Mutating a minibinder against eukaryotic translation initiation factor 5A

The starting design is a 71-residue minibinder that lays its first and third helices against the strands and loops of its target, eukaryotic translation initiation factor 5A from Symbiodiniaceae. Every structure and outcome here comes from prediction, with no binding ever measured.

Target sequence: MQRNLDNEMDFERTDAGASQTYQQQAGTIKKGSYVMLKGHPCKIMEVTTFSPGKHGHAKAHMVGLDIFTGKKYEETSQTSHNMDVPVVTKTEYPLMNLNADTGAVSLLRDNGELKIDLNLPAAPAGKPTEDDAKLQADILRAFAKDLLITLNVIAACGMEKVISFSATD

Starting binder: QNRPGWTRQDRENEELVQQAIQVYLRAARERDTRLSGEEREILRRAKAYGPRAKDEVQANTIRYILKVFGL

Co-folded model of the target and the binder:
């Protein structure tokens, strides 16, 4: 607690958007929730609870995929210990423009202002995965048809990624 | 937005662009590109204005909205 106050307000998880985690006991983590594993924001794919040996406290083994890179991380913690949980937001933005050469997108915020800081295949990990490449191709195809496109953007830990879209004829 | 030096027409044109944006946002939120009579009239007026838009951002915004609705 005091270690986290050297330059910051008394906020712990939502201050200024710079560091956005809160704590939750490991024993309460479930499949489908988000947890920082090895310092990476992950979506939990599996949780196994067990009691090791005759003197061990109950433990939770968690397996998750990094939200942005898809890389697998694993961590085991006592069920009574706290884990850092990232604040994860998902926001829909109508698409206003797409540069097919760079993948840059112009998105429309609810207040009518443009958001221009994202690119397709929008993964911060550099080389797109096969799924990211397919997503980009599908968005480009929909854009070429002048469909109404809404992009779904996930954000955590100062990073953002386009994770899906919808198109309306 | 009232800006120094703007005429009444400039303010009315900006309102029209904002109305067109609201039509687009409504359609996106509802996932429904069908237009009401009022919405259709807003976009008709925006189409007439677009070639005379005051800046490139306004012009591109109008052009793209019209493309999405097939106008």
């Amino acid at each position: 607690m005091q270690r986290n106050l050297d330059n910051e307000m008394d906020f712990e998880r939502t201050d200024a958007g710079a560091s956005q985690t809160y704590q939750q006991q490991a024993g309460t983590i479930k499949k489908g929730s988000y947890v920082m594993l090895k310092g990476h924001p992950c979506k939990i794919m599996e949780v196994t609870t067990f009691s090791p040996g005759k003197h061990g406290h109950a433990k939770a083994h968690m397996v998750g995929l990094d939200i942005f890179t898809g890389k697998k991380y694993e961590e085991t913690s006592q069920t009574s210990h706290n884990m850092d949980v990232p604040v994860v937001t998902k926001t829909e933005y109508p698409l206003m423009n797409l540069n097919a050469d760079t993948g840059a997108v112009s998105l429309l915020r609810d207040n009518g202002e443009l958001k221009i800081d994202l690119n397709l295949p929008a993964a911060p990990a550099g080389k797109p995965t096969e799924d990211d490449a397919k997503l980009q191709a599908d968005i480009l195809r929909a854009f070429a048809k002048d469909l109404l496109i809404t992009l779904n953007v996930i954000a955590a830990c100062g990073m953002e990624k386009v994770i899906s879209f919808s198109a309306t004829d | 937005q009232n800006r120094p030096g703007w005429t009444r027409q400039d303010r009315e044109n900006e309102e029209l662009v904002q109305q067109a944006i609201q039509v687009y946002l409504r359609a996106a939120r509802e996932r429904d590109t069908r237009l009401s009579g009022e919405e259709r009239e807003i976009l008709r007026r925006a189409k007439a204005y677009g070639p005379r838009a005051k800046d490139e951002v306004q012009a591109n915004t109008i052009r793209y909205i019209l493309k999405v609705f097939g106008l």

On the binder's first helix, Ile21, Tyr24, Leu25 and Ala28 cover a nonpolar target patch around Pro94 and Leu108. On its third helix, Thr61, Tyr64 and Ile65 gather around the target's Met96, and Val68 meets Leu148. Binder residues Arg31 and Lys67 form salt bridges with the target's Glu92 and Asp146, respectively.

Each candidate adds one mutation to the running best, initially the starting design, and the mutation is kept only if the prediction improves. All residues named with numbers above 71 belong to the target.

1. Q: What does K67E, a charge reversal on the binder's third helix, do? A: The candidate is expected to be a much weaker binder. Lys67 pairs with the target's Asp146, whereas glutamate puts a negative charge beside it, probably turning attraction into repulsion. The binder's Arg31 also loses its hydrogen bond to Ser166.

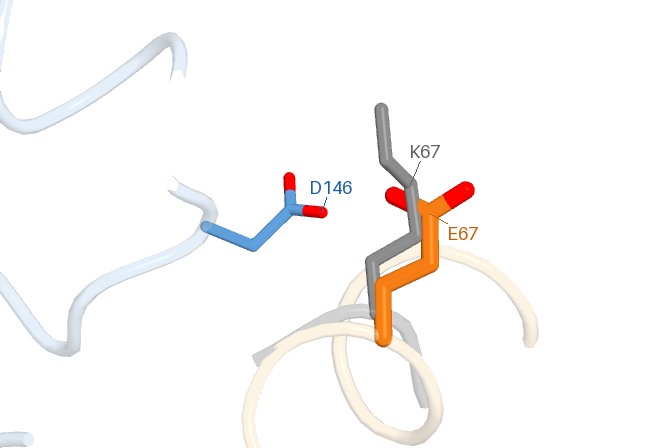
K67E beside the target's Asp146, with the old side chain in gray, the new one in orange and target residues in blue. Here and below, any dashes link polar atoms that lie close in one sampled model; the description keeps to bonds found in a majority of the models.

2. Q: How does R31N, in a binder loop, fare? A: A much weaker binder is expected. Arg31 forms a salt bridge with the target's Glu92 and a hydrogen bond with Ser166, and the short, neutral asparagine plausibly cannot replace them. The candidate has no reliable predicted placement, so its contacts are unknown.

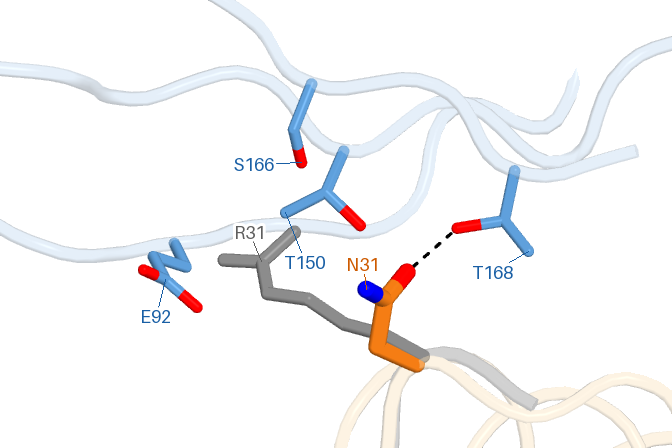
R31N with target residues Glu92, Thr150, Ser166 and Thr168.

3. Q: What happens when L25V shortens a side chain on the first helix? A: This candidate is expected to bind much more weakly. Leu25 rests against the target's Pro94 and Leu108, but with valine the prediction finds no trustworthy arrangement. Valine reaches less far and suits helices less well, and either could contribute.

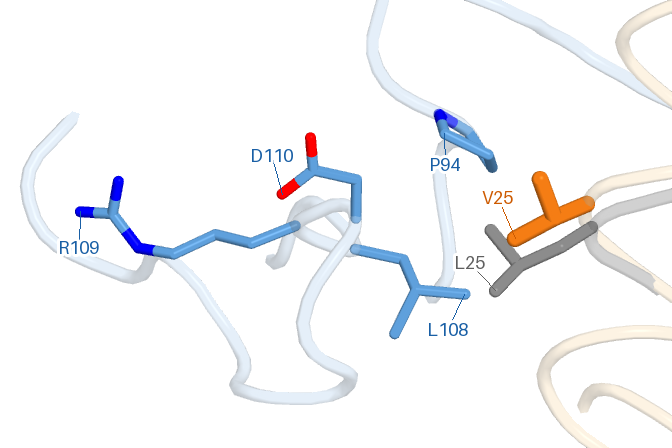
L25V with target residues Pro94, Leu108, Arg109 and Asp110.

4. Q: What about K67N, which makes position 67 neutral? A: It is expected to be a weaker binder. Asn67 still lies against the target's Asp146 but cannot form lysine's salt bridge. The penalty is smaller than with glutamate, suggesting that losing the attraction has a cost and adding repulsion costs more.

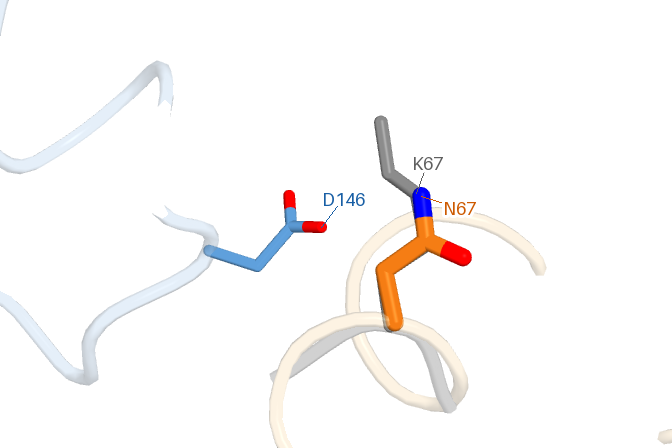
K67N beside the target's Asp146.

5. Q: How does R31Q compare with the running best? A: We expect a weaker binder. Gln31 only grazes the target's Ser166 and Thr168, without arginine's salt bridge or hydrogen bond. It does less harm than the shorter asparagine, so both reach and positive charge seem to count in this pose.

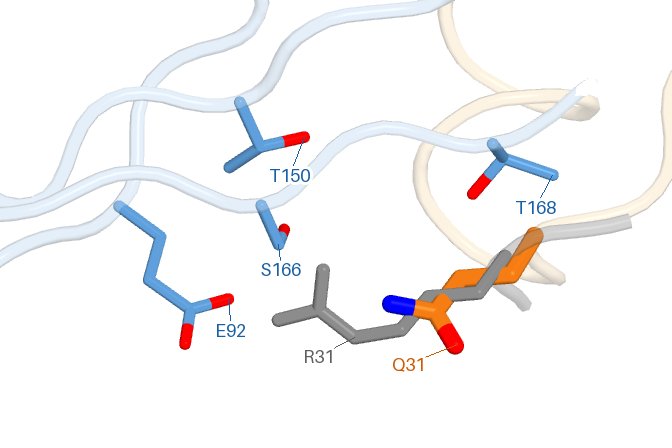
R31Q with target residues Glu92, Thr150, Ser166 and Thr168.

6. Q: What follows from T61I, on the third helix? A: The candidate is expected to be a stronger binder and becomes the running best. Both threonine and isoleucine touch the target's Met96, but isoleucine replaces a hydroxyl with more hydrocarbon, probably a better match for methionine. The binder's Tyr24 also gains contact with Leu95.

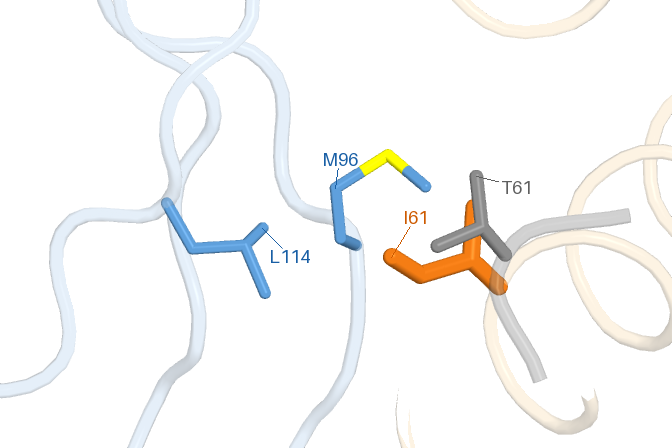
T61I with target residues Met96 and Leu114.

7. Q: What does A59R, on the same helix, bring? A: A stronger binder is expected, so A59R joins T61I in the running best. Neither alanine nor arginine touches the target steadily, but the pose shifts. The binder's Leu25 now meets Asp110, Val57 lies against Asn97, and Asn60 hydrogen-bonds to Asn97, while Tyr24 leaves Leu95 and Met96. The benefit appears indirect, and the contacts do not show how arginine causes it.

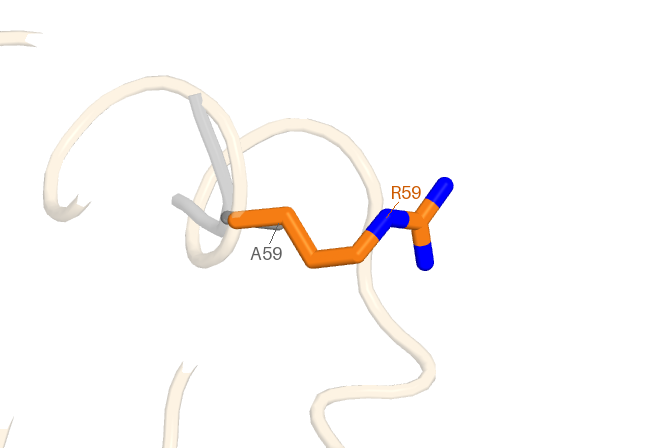
A59R, with the old binder overlaid on the new pose and no target residue near enough to draw.

8. Q: What is the effect of Y64F, which removes a hydroxyl from the third helix? A: The result is expected to be a much weaker binder. In the running best, Tyr64 lies against the target's Pro94, Met96 and Leu148. Phe64 keeps Met96 but trades the others for Leu95 and Phe143, and the binder's Arg63 loses a salt bridge with Asp146. A polar tip may help position the ring, although Tyr64 shows no hydrogen bond to the target.

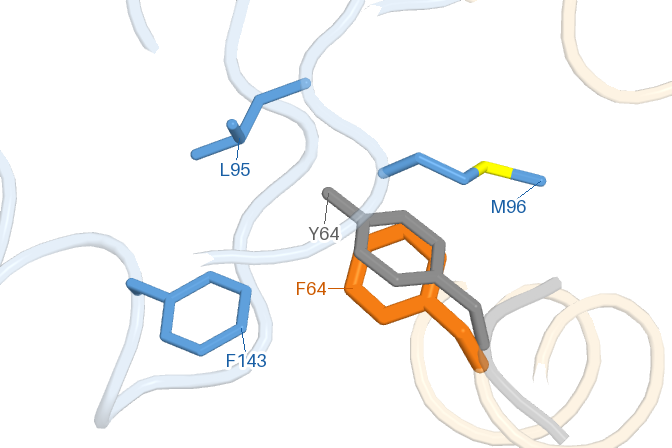
Y64F with target residues Leu95, Met96 and Phe143, the old binder overlaid on the new pose.

9. Q: Where does K67Y leave the design? A: It is expected to bind more weakly. In the current pose, Lys67 hydrogen-bonds to the backbone of the target's Asp146 and touches Leu148 and Asp169. Tyr67 meets Leu148 and Thr168 without that bond. The binder shifts, with Leu25 moving to Asn111 and Gly112 and Val57 reaching Leu114, while Ile21 leaves Leu108 and Tyr24 leaves Pro94. Lysine's flexible, positive side chain seems to suit this acidic edge better than any replacement tried.

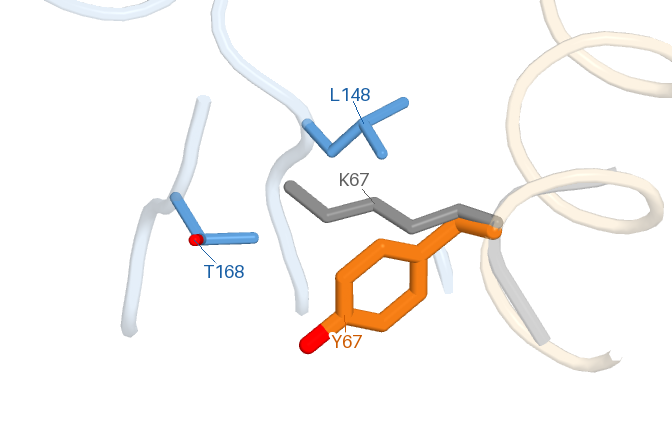
K67Y with target residues Leu148 and Thr168, the old binder overlaid on the new pose.

10. Q: What comes of E56P, which puts proline in the third helix? A: The prediction is for a weaker binder. Glu56 only brushes the target's Asn97, and Pro56 makes no lasting contact. So small a loss explains little, but proline's rigid backbone may disturb the helix next to Val57 and Asn60.

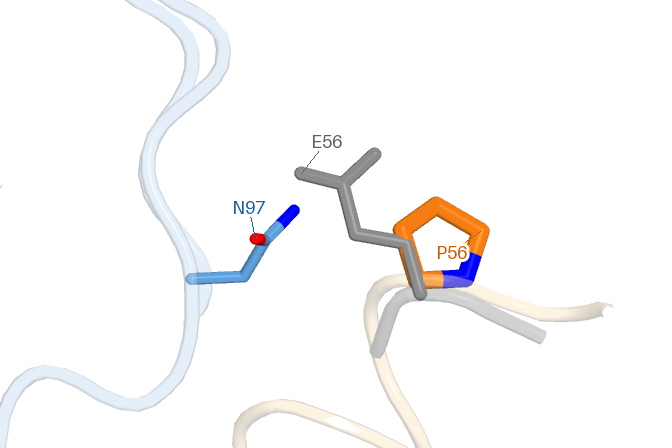
E56P near the target's Asn97.

11. Q: How does Y64R fare? A: It is expected to be about as strong a binder as the running best, which keeps tyrosine. Arg64 retains the target's Met96, gives up Pro94 and Leu148, meets Phe143 and hydrogen-bonds to the backbone of Leu147. The pose shifts, returning the binder's Tyr24 to Leu95 and Met96 and Leu25 to Pro94, at the cost of contacts with Asp110 and Asn97. Gains and losses apparently balance.

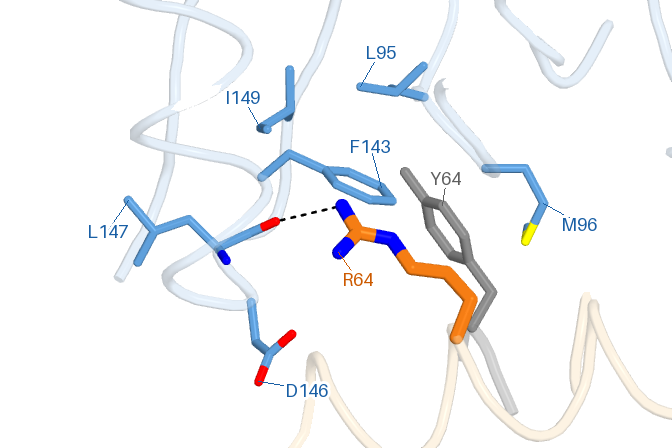
Y64R with target residues including Met96, Phe143 and Leu147, the old binder overlaid on the new pose.

12. Q: What does the third-helix mutation N60M do? A: A weaker binder is expected. Asn60 hydrogen-bonds to the target's Asn97, while methionine merely skims Met96 and Leu114. As the pose shifts, the binder's Tyr24 gains contacts, but Leu25 leaves Asp110, Val57 leaves Asn97 and Arg63 loses its salt bridge. A matched polar pair seems worth more here than loose nonpolar contact.

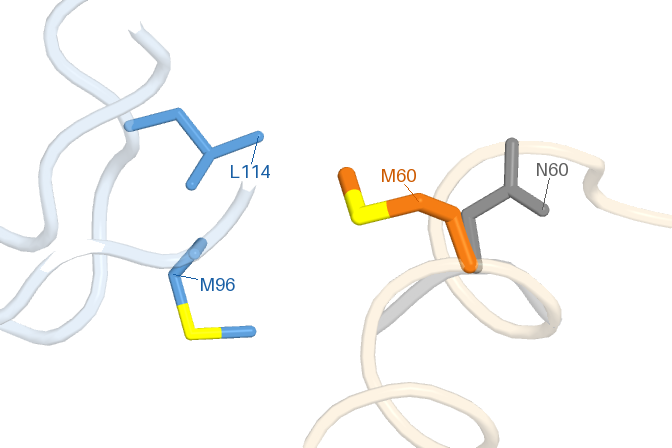
N60M with target residues Met96 and Leu114, the old binder overlaid on the new pose.

13. Q: And what of Y64Q? A: This candidate is expected to be a weaker binder. Gln64 holds on to the target's Met96 but lacks tyrosine's contacts with Pro94 and Leu148. Taken together, the variants suggest that position 64 needs both size and a polar end. Tyrosine and arginine have both, whereas phenylalanine lacks the polarity and glutamine the size.

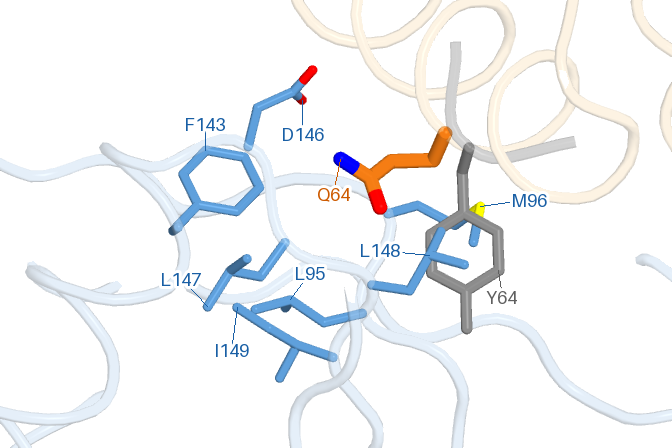
Y64Q with target residues including Met96, Phe143 and Leu148.

14. Q: What happens when L25K adds a positive charge to the first helix? A: The expected result is a much weaker binder. Leu25 now sits against the target's Asp110, which might seem a natural partner for lysine, yet no dependable pose emerges. Considering valine too, this position probably needs leucine's combination of reach and nonpolar bulk.

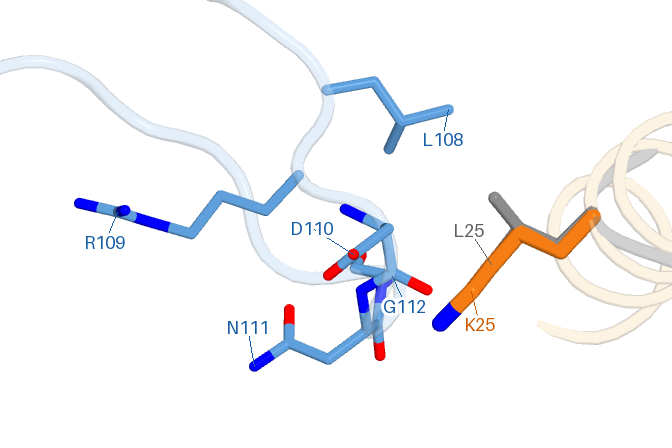
L25K with target residues Leu108 through Gly112, the candidate overlaid on the earlier design's pose.

15. Q: What about Q1M, at the binder's amino terminus? A: It is expected to be a weaker binder. Neither residue has a steady hold on the target, yet the pose moves. The binder's Tyr24 gains contacts with Leu95, Met96 and Leu148, while those to Asp110 and Asn97 disappear. Y64R shifts similarly with no predicted penalty, so the contacts leave this result unexplained.

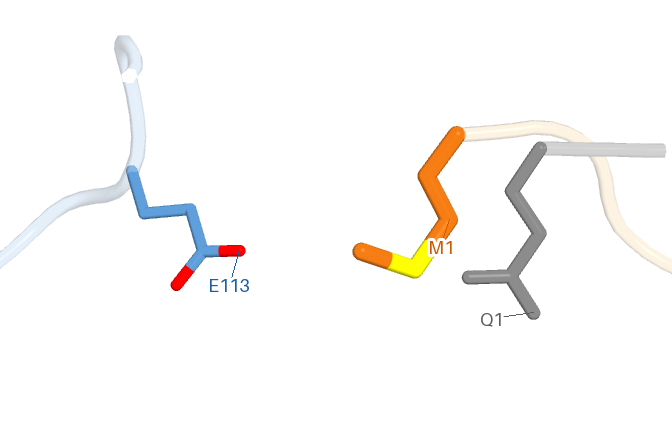
Q1M with the target's Glu113, the old binder overlaid on the new pose.

16. Q: How does I21T, on the first helix, turn out? A: Binding is expected to stay about the same, and the mutation is not kept. Threonine touches the target's Leu108 just as isoleucine does, suggesting that this contact tolerates a smaller, partly polar side chain.

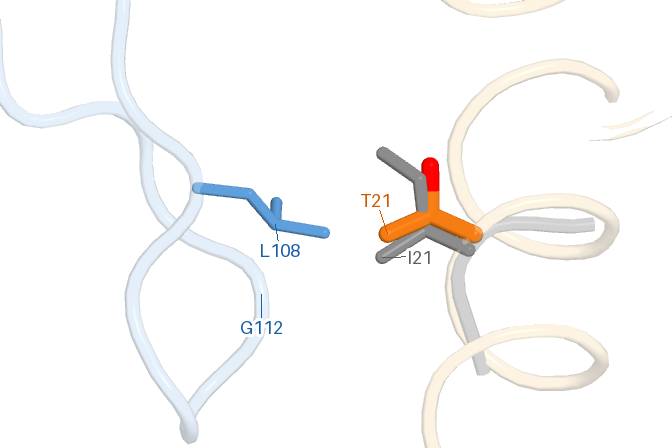
I21T with target residues Leu108 and Gly112.

17. Q: What does I21V do at that position? A: It is expected to be an equally good binder, more or less, so Ile21 stays. Valine also reaches the target's Leu108. All three residues branch close to the backbone, and that shared shape may be enough.

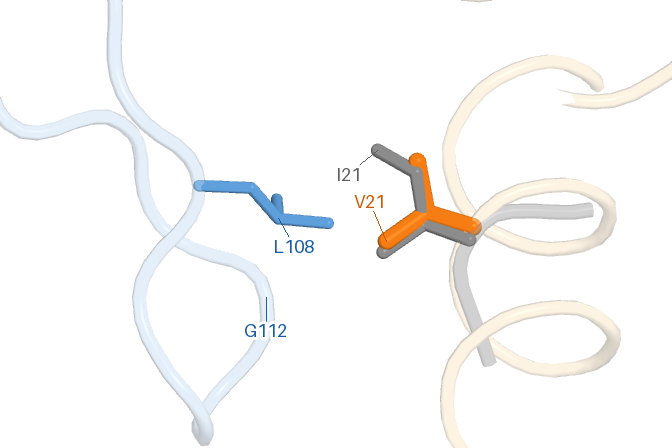
I21V with target residues Leu108 and Gly112.

18. Q: What is the effect of V57I, on the third helix? A: The candidate is expected to be neither a stronger nor a weaker binder, and Val57 remains. Both side chains lean on the target's Asn97, and the extra carbon apparently finds nothing useful to do.

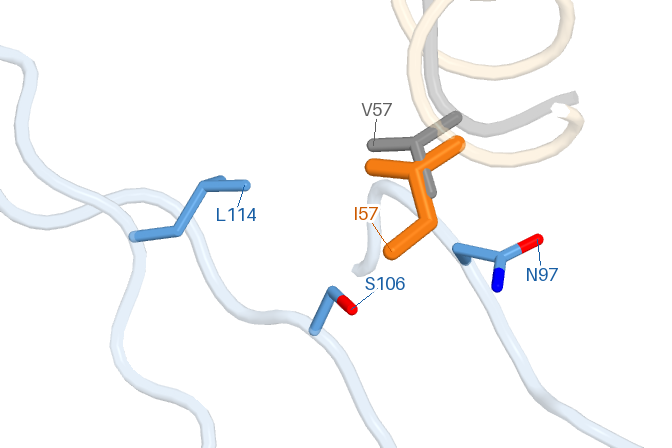
V57I with target residues Asn97, Ser106 and Leu114.

The overall best design is T61I+A59R. It is expected to be a much stronger binder than the starting design, and its interface is predicted with confidence.

Final binder: QNRPGWTRQDRENEELVQQAIQVYLRAARERDTRLSGEEREILRRAKAYGPRAKDEVQRNIIRYILKVFGL

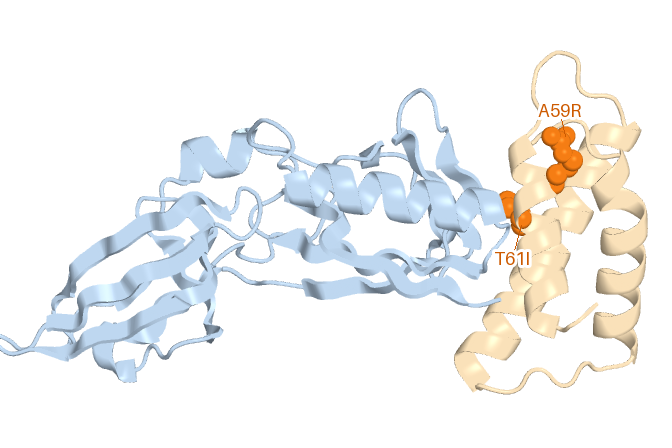
The final complex, with the target in pale blue, the binder in pale orange and the mutated side chains as orange spheres.

What does this target want from a binder? The predictions favor a largely nonpolar center. The binder's Ile61 covers the target's Met96 and Leu114, Tyr24 covers Pro94 and Leu108, and Val68 meets Leu148. Position 64 does best with a large, polar-tipped side chain, either tyrosine or arginine, and position 25 with leucine. Positions 21 and 57 are more forgiving, at least among the small branched residues tried.

Around that center, the predictions favor matched polar partners: the binder's Asn60 for the target's Asn97, and positively charged Arg63 and Lys67 near Asp146. Arg59 helps without a steady contact, while Arg31 matters in the starting pose but makes no steady contact in the final one. The predictions argue against a negative charge facing Asp146, neutral replacements for Lys67 or Arg31, valine or lysine at 25, phenylalanine or glutamine at 64, methionine at 1 or 60, and proline at 56.